A binder for the DUF5405 domain-containing protein of Paenibacillus faced a mixed chemical problem. The largely helical site set leucines and valines, which favor burial, among lysines, whose positive charges need water or a polar partner. Everything said here about structures and binding outcomes came from computational prediction, not measurement.

Target sequence: MKVEIEPNLFIESDTHGYQVVKYTGYRFDKKLNRDVETYNVLANFQTVKGCAKWISLSLKVKESTAATLKELVQDVKRIEKYIENKINF

Starting nanobody: QVQLQESGGGLVQAGGSLRLSCAASGNISSLDYMGWYRQAPGKEREFVAGIISTLTLLADSVKGRFTISRDNAKNTVYLQMNSLKPEDTAVYYCAAVNVDEDDVYWGQGTQVTVSS

Computed backbone of the complex, before any changes:
Amino acid sequence: MKVEIEPNLFIESDTHGYQVVKYTGYRFDKKLNRDVETYNVLANFQTVKGCAKWISLSLKVKESTAATLKELVQDVKRIEKYIENKINF
Amino acid sequence: QVQLQESGGGLVQAGGSLRLSCAASGNISSLDYMGWYRQAPGKEREFVAGIISTLTLLADSVKGRFTISRDNAKNTVYLQMNSLKPEDTAVYYCAAVNVDEDDVYWGQGTQVTVSS
Repeated sequence: MKVEIEPNLFIESDTHGYQVVKYTGYRFDKKLNRDVETYNVLANFQTVKGCAKWISLSLKVKESTAATLKELVQDVKRIEKYIENKINF
Repeated sequence: QVQLQESGGGLVQAGGSLRLSCAASGNISSLDYMGWYRQAPGKEREFVAGIISTLTLLADSVKGRFTISRDNAKNTVYLQMNSLKPEDTAVYYCAAVNVDEDDVYWGQGTQVTVSS
């Protein structure tokens, strides 16, 4: 599973759970003789909800105030629902 | 419920240092975020620093001067404030969030005053 949340920001499943991944560009891989995408794994969670919490808080909290901190909860729920709608079970 | 208690504020000369503590008690195993906010007179309470899991975040205005850390054994978050400036003068508040319960918790605040 690979779901885009924002440009170059994805949630991806692996054998251990879910990863939050930011894609950063390309580099030439001499061993593979091709360009490969470069990326950073920002966080790992056992659940989609964990990923959604981390994404919402990490993207929004630096700009938060007392008035807006509560609104971040609603953003987490929106992101979680979006991801669930993209996953076919 | 979660209770937050700040400590470590005070009066300090510019260029000095202070270390703020925020002790959490109650149902603390469910907290997704803990952070520090500050409010100067006539201004809105604004973000200073925070911790989400292992990620630490700092407001741009305090990068290089402040650090945030956590002692999980004591359920306490620290704000180390170095190279203090008069514009850092504010009441500093600890905040915590439990997303699953739709709860935001605030401490009572601790005054930091930086004299020139």

Numbering is sequential along each chain, with no antibody scheme applied. In the starting model, the binder's framework residues Tyr37, Arg45, Phe47 and Trp106 lay against the target between Val61 and Leu69. Its three binding loops, CDR1 to CDR3, added nonpolar contacts and salt bridges. Each variant was built on the best design so far, the incumbent.

## Variant 1: framework and CDR3

The Leu58Phe + Val99Leu + Asp100Glu form was predicted to grip the target far less tightly. Binder Val99 had rested against target Lys53 and Val76, Asp100 had paired with target Lys49 and Lys53, and Leu58 had been peripheral. All three side chains grew, so crowding was plausible, but no reliable pose emerged to show it.

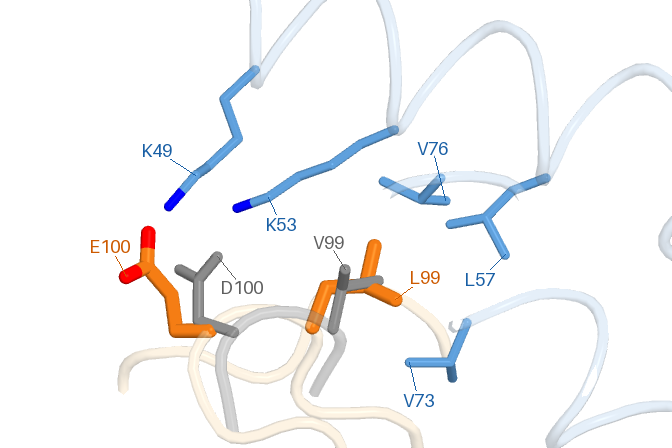
Val99Leu and Asp100Glu, with old side chains gray and new ones orange, near target Lys49, Lys53, Leu57, Val73 and Val76 in blue. Here and below, any dashes link polar atoms that lie close in one sampled model; a bond that most other predictions lack is treated as absent in the text.

## Variant 2: a charge in CDR2

The Thr54Glu variant brought no predicted gain or loss and was set aside. Neither side chain held a steady target contact, which suggested that the new charge faced solvent.

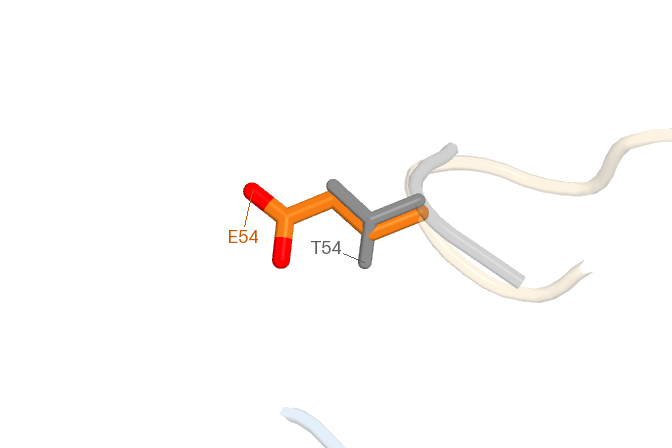
Thr54Glu, with no target residue near enough to draw.

## Variant 3: CDR1 and CDR3

The Met34Ile + Glu101Gly + Asp102Glu variant was expected to bind about as strongly as the incumbent, which stayed. Binder positions 34 and 101 had no lasting contacts before or after. Position 102 exchanged a salt bridge and backbone hydrogen bond with target Lys70 for packing against Val73, possibly an even trade.

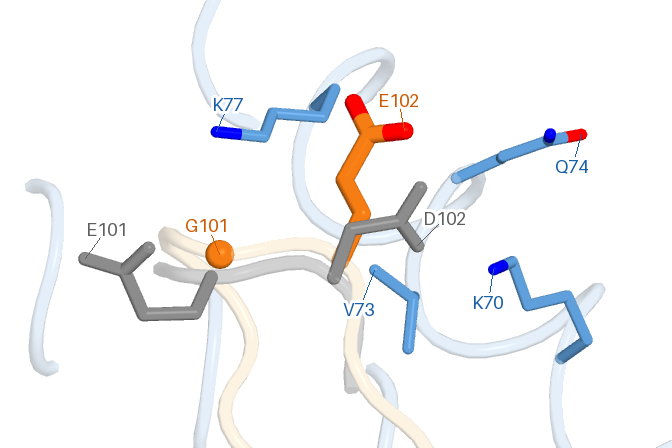
Asp102Glu and Glu101Gly near target Lys70, Val73, Gln74 and Lys77.

## Variant 4: proline in CDR3

What Asp100Pro did to predicted binding was reduce it sharply. The aspartate had bridged target Lys49 and Lys53, whereas the proline form could not be placed with confidence. Proline both removes the charge and restricts the backbone, and either effect could have been responsible.

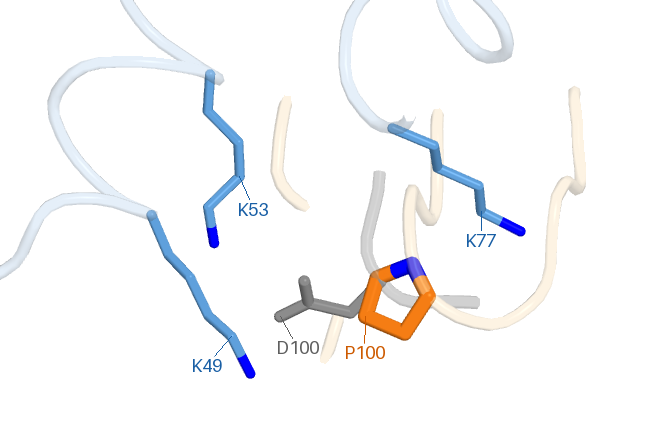
Asp100Pro near target Lys49, Lys53 and Lys77.

## Variant 5: polar replacements

The Tyr33Asp + Val97Asn + Asp100Glu form had a far weaker computed grip. Binder Tyr33 had covered target Leu57 and Val61, and binder Val97 had touched target Leu69. Polar groups are costly to bury against such hydrocarbon, a likely explanation, although the pose was uncertain and position 100 changed too.

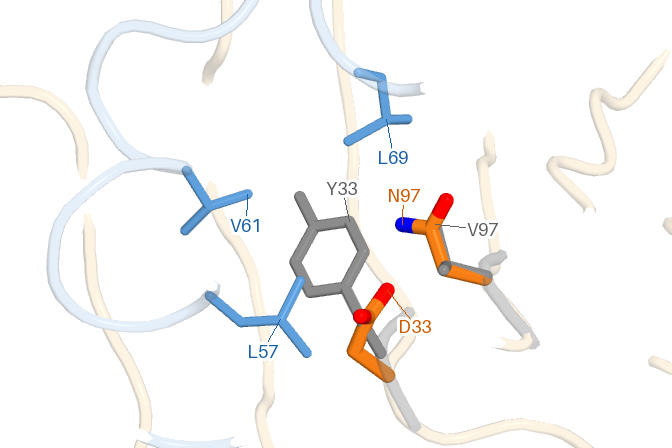
Tyr33Asp and Val97Asn, laid onto the earlier pose, with target Leu57, Val61 and Leu69.

## Variant 6: prolines and tryptophan

The Asp32Pro + Tyr33Trp + Asp100Pro variant was dropped, with far worse predicted binding. It removed both binder acids that had paired with target Lys53 and enlarged the ring at 33, leaving no dependable pose. Since Asp100Pro alone had been very damaging, the other mutations could not be judged.

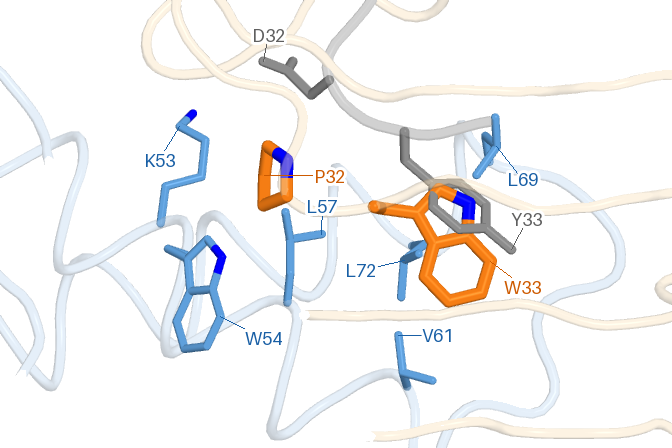
Tyr33Trp and Asp32Pro near target Lys53, Trp54, Leu57 and Val61.

## Variant 7: an amide in CDR2

The Ile52Asn variant was predicted to bind more strongly and became the incumbent. Isoleucine had leaned on target Trp54, Leu57 and Ser58; asparagine hydrogen-bonded to Ser58 and the backbone of Leu57. An amide of similar size apparently satisfied polar groups that hydrocarbon could only cover. Contacts also shifted elsewhere: binder Asp100, for example, lost its bridge to target Lys53 and gained a backbone hydrogen bond with Lys77.

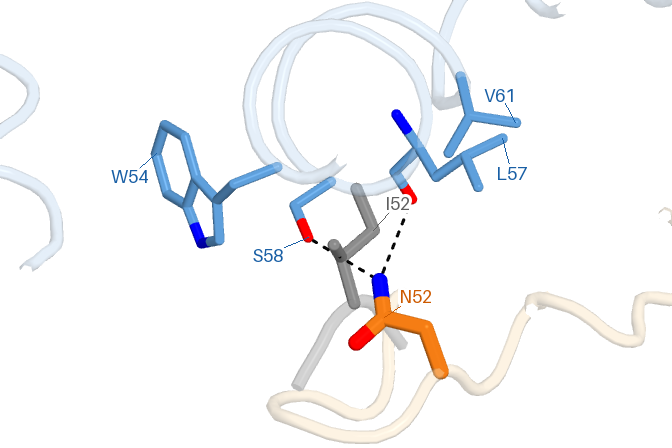
Ile52Asn near target Trp54, Leu57, Ser58 and Val61.

## Variant 8: CDR1 and CDR2

The effect of Asp32Phe + Tyr33Leu + Asn52Arg on modelled binding was a large reduction. The binder gave up its acid facing target Lys53, its ring over Leu57 and Val61, and its amide beside Ser58. Arginine also brought positive charge toward a lysine-rich surface, but without a trustworthy pose no single cause stood out.

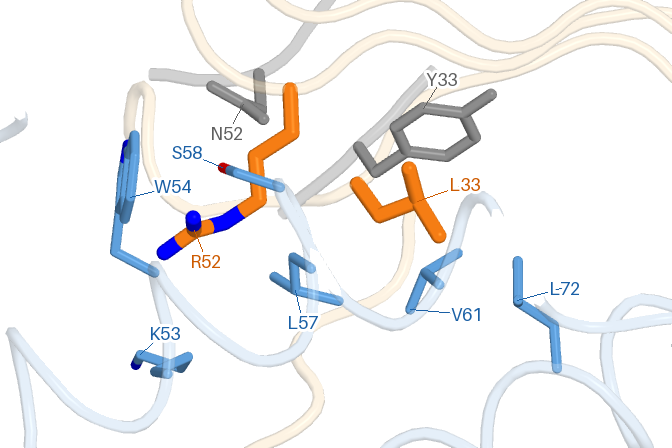
Asn52Arg and Tyr33Leu near target Lys53, Trp54, Leu57, Ser58 and Val61.

## Variant 9: two glutamates

The Thr54Glu + Asp102Glu form was predicted to grip more tightly, and both mutations were carried forward. The old residues had only grazed the target. Binder Glu54 now lay against target Phe45, while Glu102 formed a salt bridge with target Lys77 and a backbone hydrogen bond with Lys70. Glutamate's extra methylene plausibly supplied the reach. Both mutations had appeared in neutral variants, so their benefit may have required Asn52 or each other.

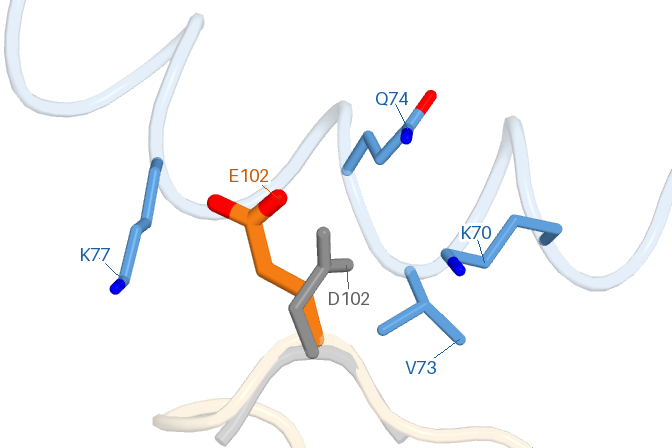
Asp102Glu near target Lys70, Val73, Gln74 and Lys77.

## Variant 10: isoleucine in CDR3

The Asn98Ile variant was discarded, its computed binding far worse. Binder Asn98 had merely brushed target Val73, and the mutant gave no reliable pose, so contacts did not explain the loss. Asparagine may have supported the loop's shape.

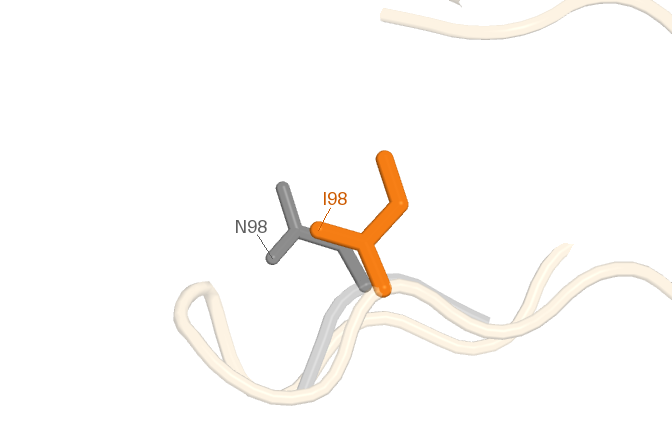
Asn98Ile, with no target residue close enough to appear.

## Variant 11: CDR1 and CDR3

The Asp32Gly + Glu102Tyr + Val104Ile variant was expected to bind less strongly. Salt bridges to target Lys53 and Lys77 disappeared. Binder Tyr102 instead packed against target Val73, Val76 and Lys77 and hydrogen-bonded to Glu80, while binder Ile104 added contact with Val73. The extra packing seemingly could not repay the lost charge pairs.

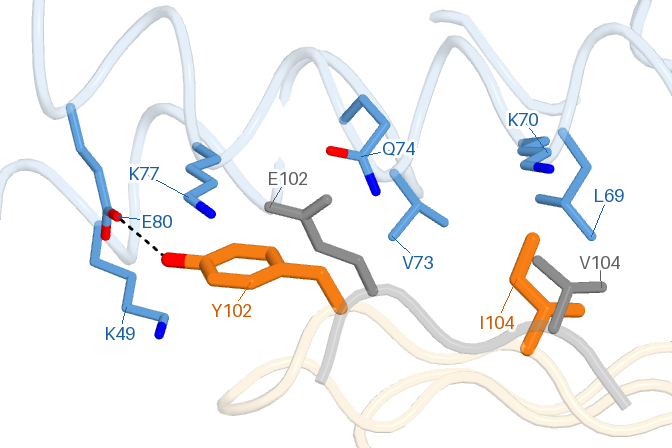
Glu102Tyr and Val104Ile near target Leu69, Lys70, Val73, Lys77 and Glu80.

## Variant 12: two isoleucines

What Met34Ile + Asn52Ile did to predicted binding was reduce it. Binder position 34 remained out of contact, while position 52 traded its hydrogen bonds to target Leu57 and Ser58 for packing. Binder Glu54 and Glu102 also lost their Phe45 contact and Lys77 salt bridge, respectively. Given variant 7, the reversion at 52 was the likelier cause.

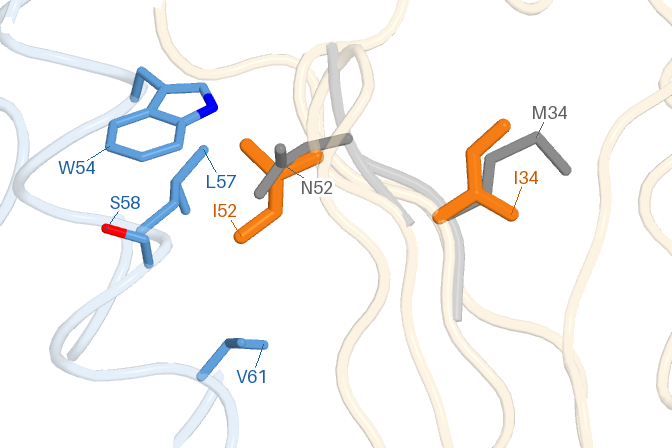
Asn52Ile and Met34Ile, with the old binder laid onto the new pose, near target Trp54, Leu57, Ser58 and Val61.

## Variant 13: side-chain size in CDR2

The Glu54Asp + Leu57Tyr form was modelled as gripping far less tightly. The shorter acid no longer reached target Phe45. Binder Tyr57 kept contact with target Ser58, adding a hydrogen bond to it and packing against Lys62, but binder Tyr33 and Asn52 lost their holds on target Leu57. The larger ring may have displaced its neighbors, although neither mutation was tested alone.

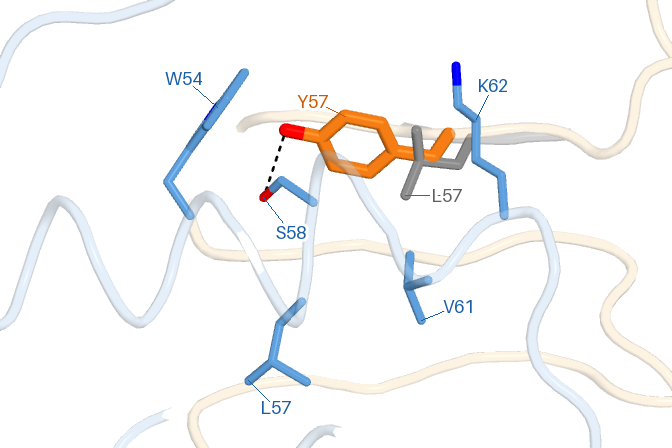
Binder Leu57Tyr near target Trp54, Leu57, Ser58, Val61 and Lys62.

## Variant 14: all three loops

The Tyr33Phe + Leu55Gly + Asp103Thr variant was a keeper, predicted to bind better, and became the incumbent. Binder Phe33 still covered target Leu57 and Val61, so that packing needed no hydroxyl. Gly55 shed faint contacts with target Trp54 and Ser58, and position 103 still only skimmed target Val73. These contacts did not explain the gain or credit any one mutation.

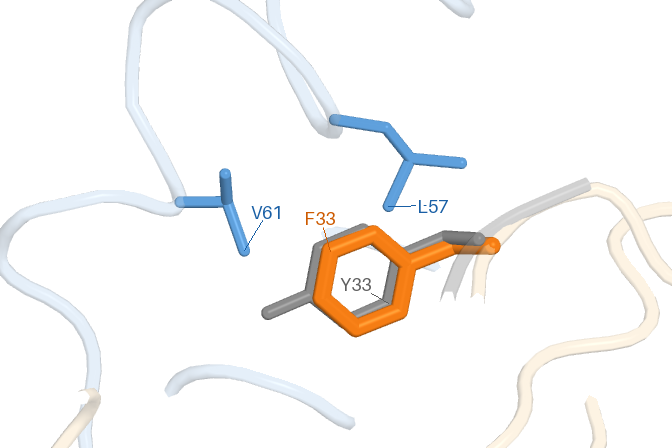
Tyr33Phe near target Leu57 and Val61.

## Variant 15: three glutamates

The Leu57Glu + Leu58Glu + Asp100Glu variant was expected to bind about as strongly and was not retained. Binder position 57, already touching target Lys62, now formed a salt bridge with it, while 58 stayed marginal. Glu100 kept the bridge to target Lys49 and added one to Lys77. The new pairs perhaps only repaid the cost of taking charges out of water.

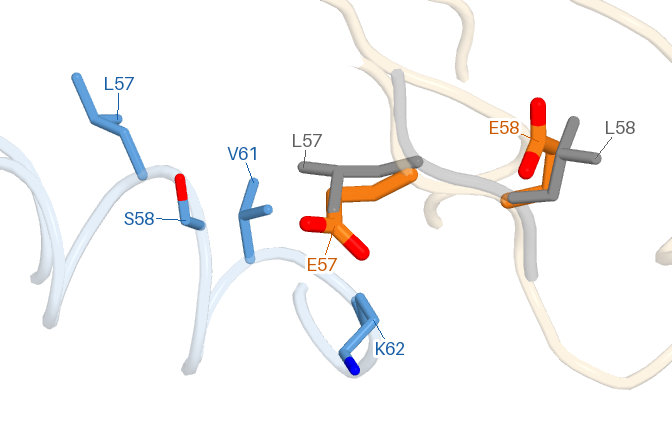
Binder Leu57Glu and Leu58Glu near target Leu57, Ser58, Val61 and Lys62.

## Variant 16: positions 33, 52 and 102

Relative to the incumbent, Phe33Tyr + Asn52Ile + Glu102Asp greatly reduced predicted binding. Binder Tyr33 touched target Val61 but not Leu57, Ile52 lacked the amide's hydrogen bonds, and Asp102 lost target Lys77 while gaining a backbone hydrogen bond with Lys70. The result fitted the earlier inferences without separating the three mutations.

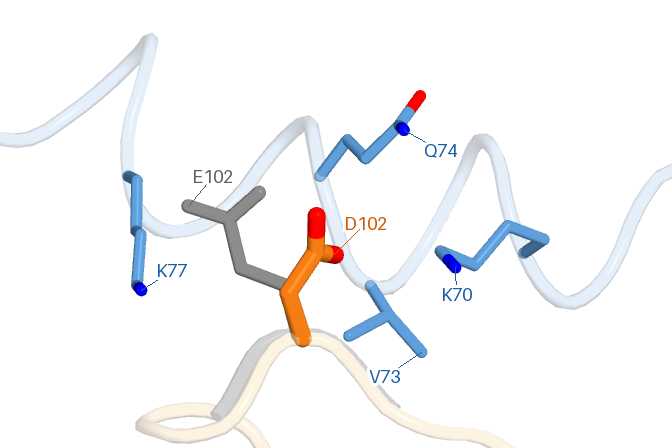
Glu102Asp near target Lys70, Val73, Gln74 and Lys77.

## What the predictions favored

The best design was variant 14, predicted to bind far better than the start, with a confidently modelled interface. It carried Tyr33Phe + Ile52Asn + Thr54Glu + Leu55Gly + Asp102Glu + Asp103Thr.

Final sequence: QVQLQESGGGLVQAGGSLRLSCAASGNISSLDFMGWYRQAPGKEREFVAGINSEGTLLADSVKGRFTISRDNAKNTVYLQMNSLKPEDTAVYYCAAVNVDEETVYWGQGTQVTVSS

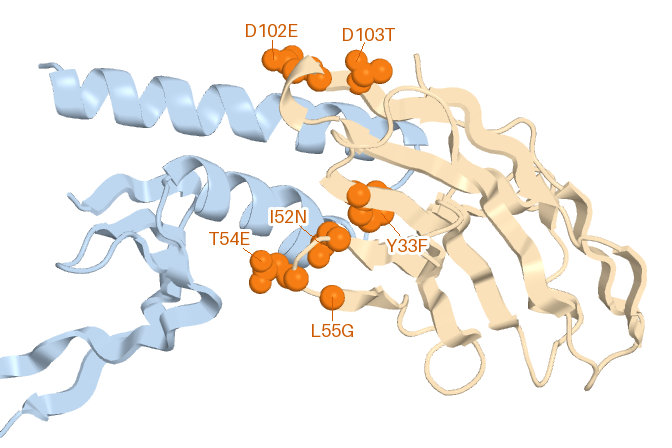
The final complex, with the target pale blue, the binder pale orange and side chains differing from the start as orange spheres.

The predictions favored a nonpolar center: an aromatic ring at binder position 33 over target Leu57 and Val61, and valines at 97, 99 and 104 along target Leu69, Val73 and Val76. Framework Tyr37, Arg45, Phe47 and Trp106 supplied further contacts but were never varied.

Around that center, they favored polar groups of suitable reach: a small amide at 52 for target Ser58 and the Leu57 backbone, acids at 32 and 100 for target Lys53 and Lys49, and glutamates at 54 and 102 for target Phe45 and Lys77. They disfavored proline at 100, isoleucine at 52 or 98, and combinations that put polar groups on the nonpolar center, removed lysine-facing acids, or shortened 54 while enlarging 57. Additional salt bridges did not by themselves ensure better predicted binding.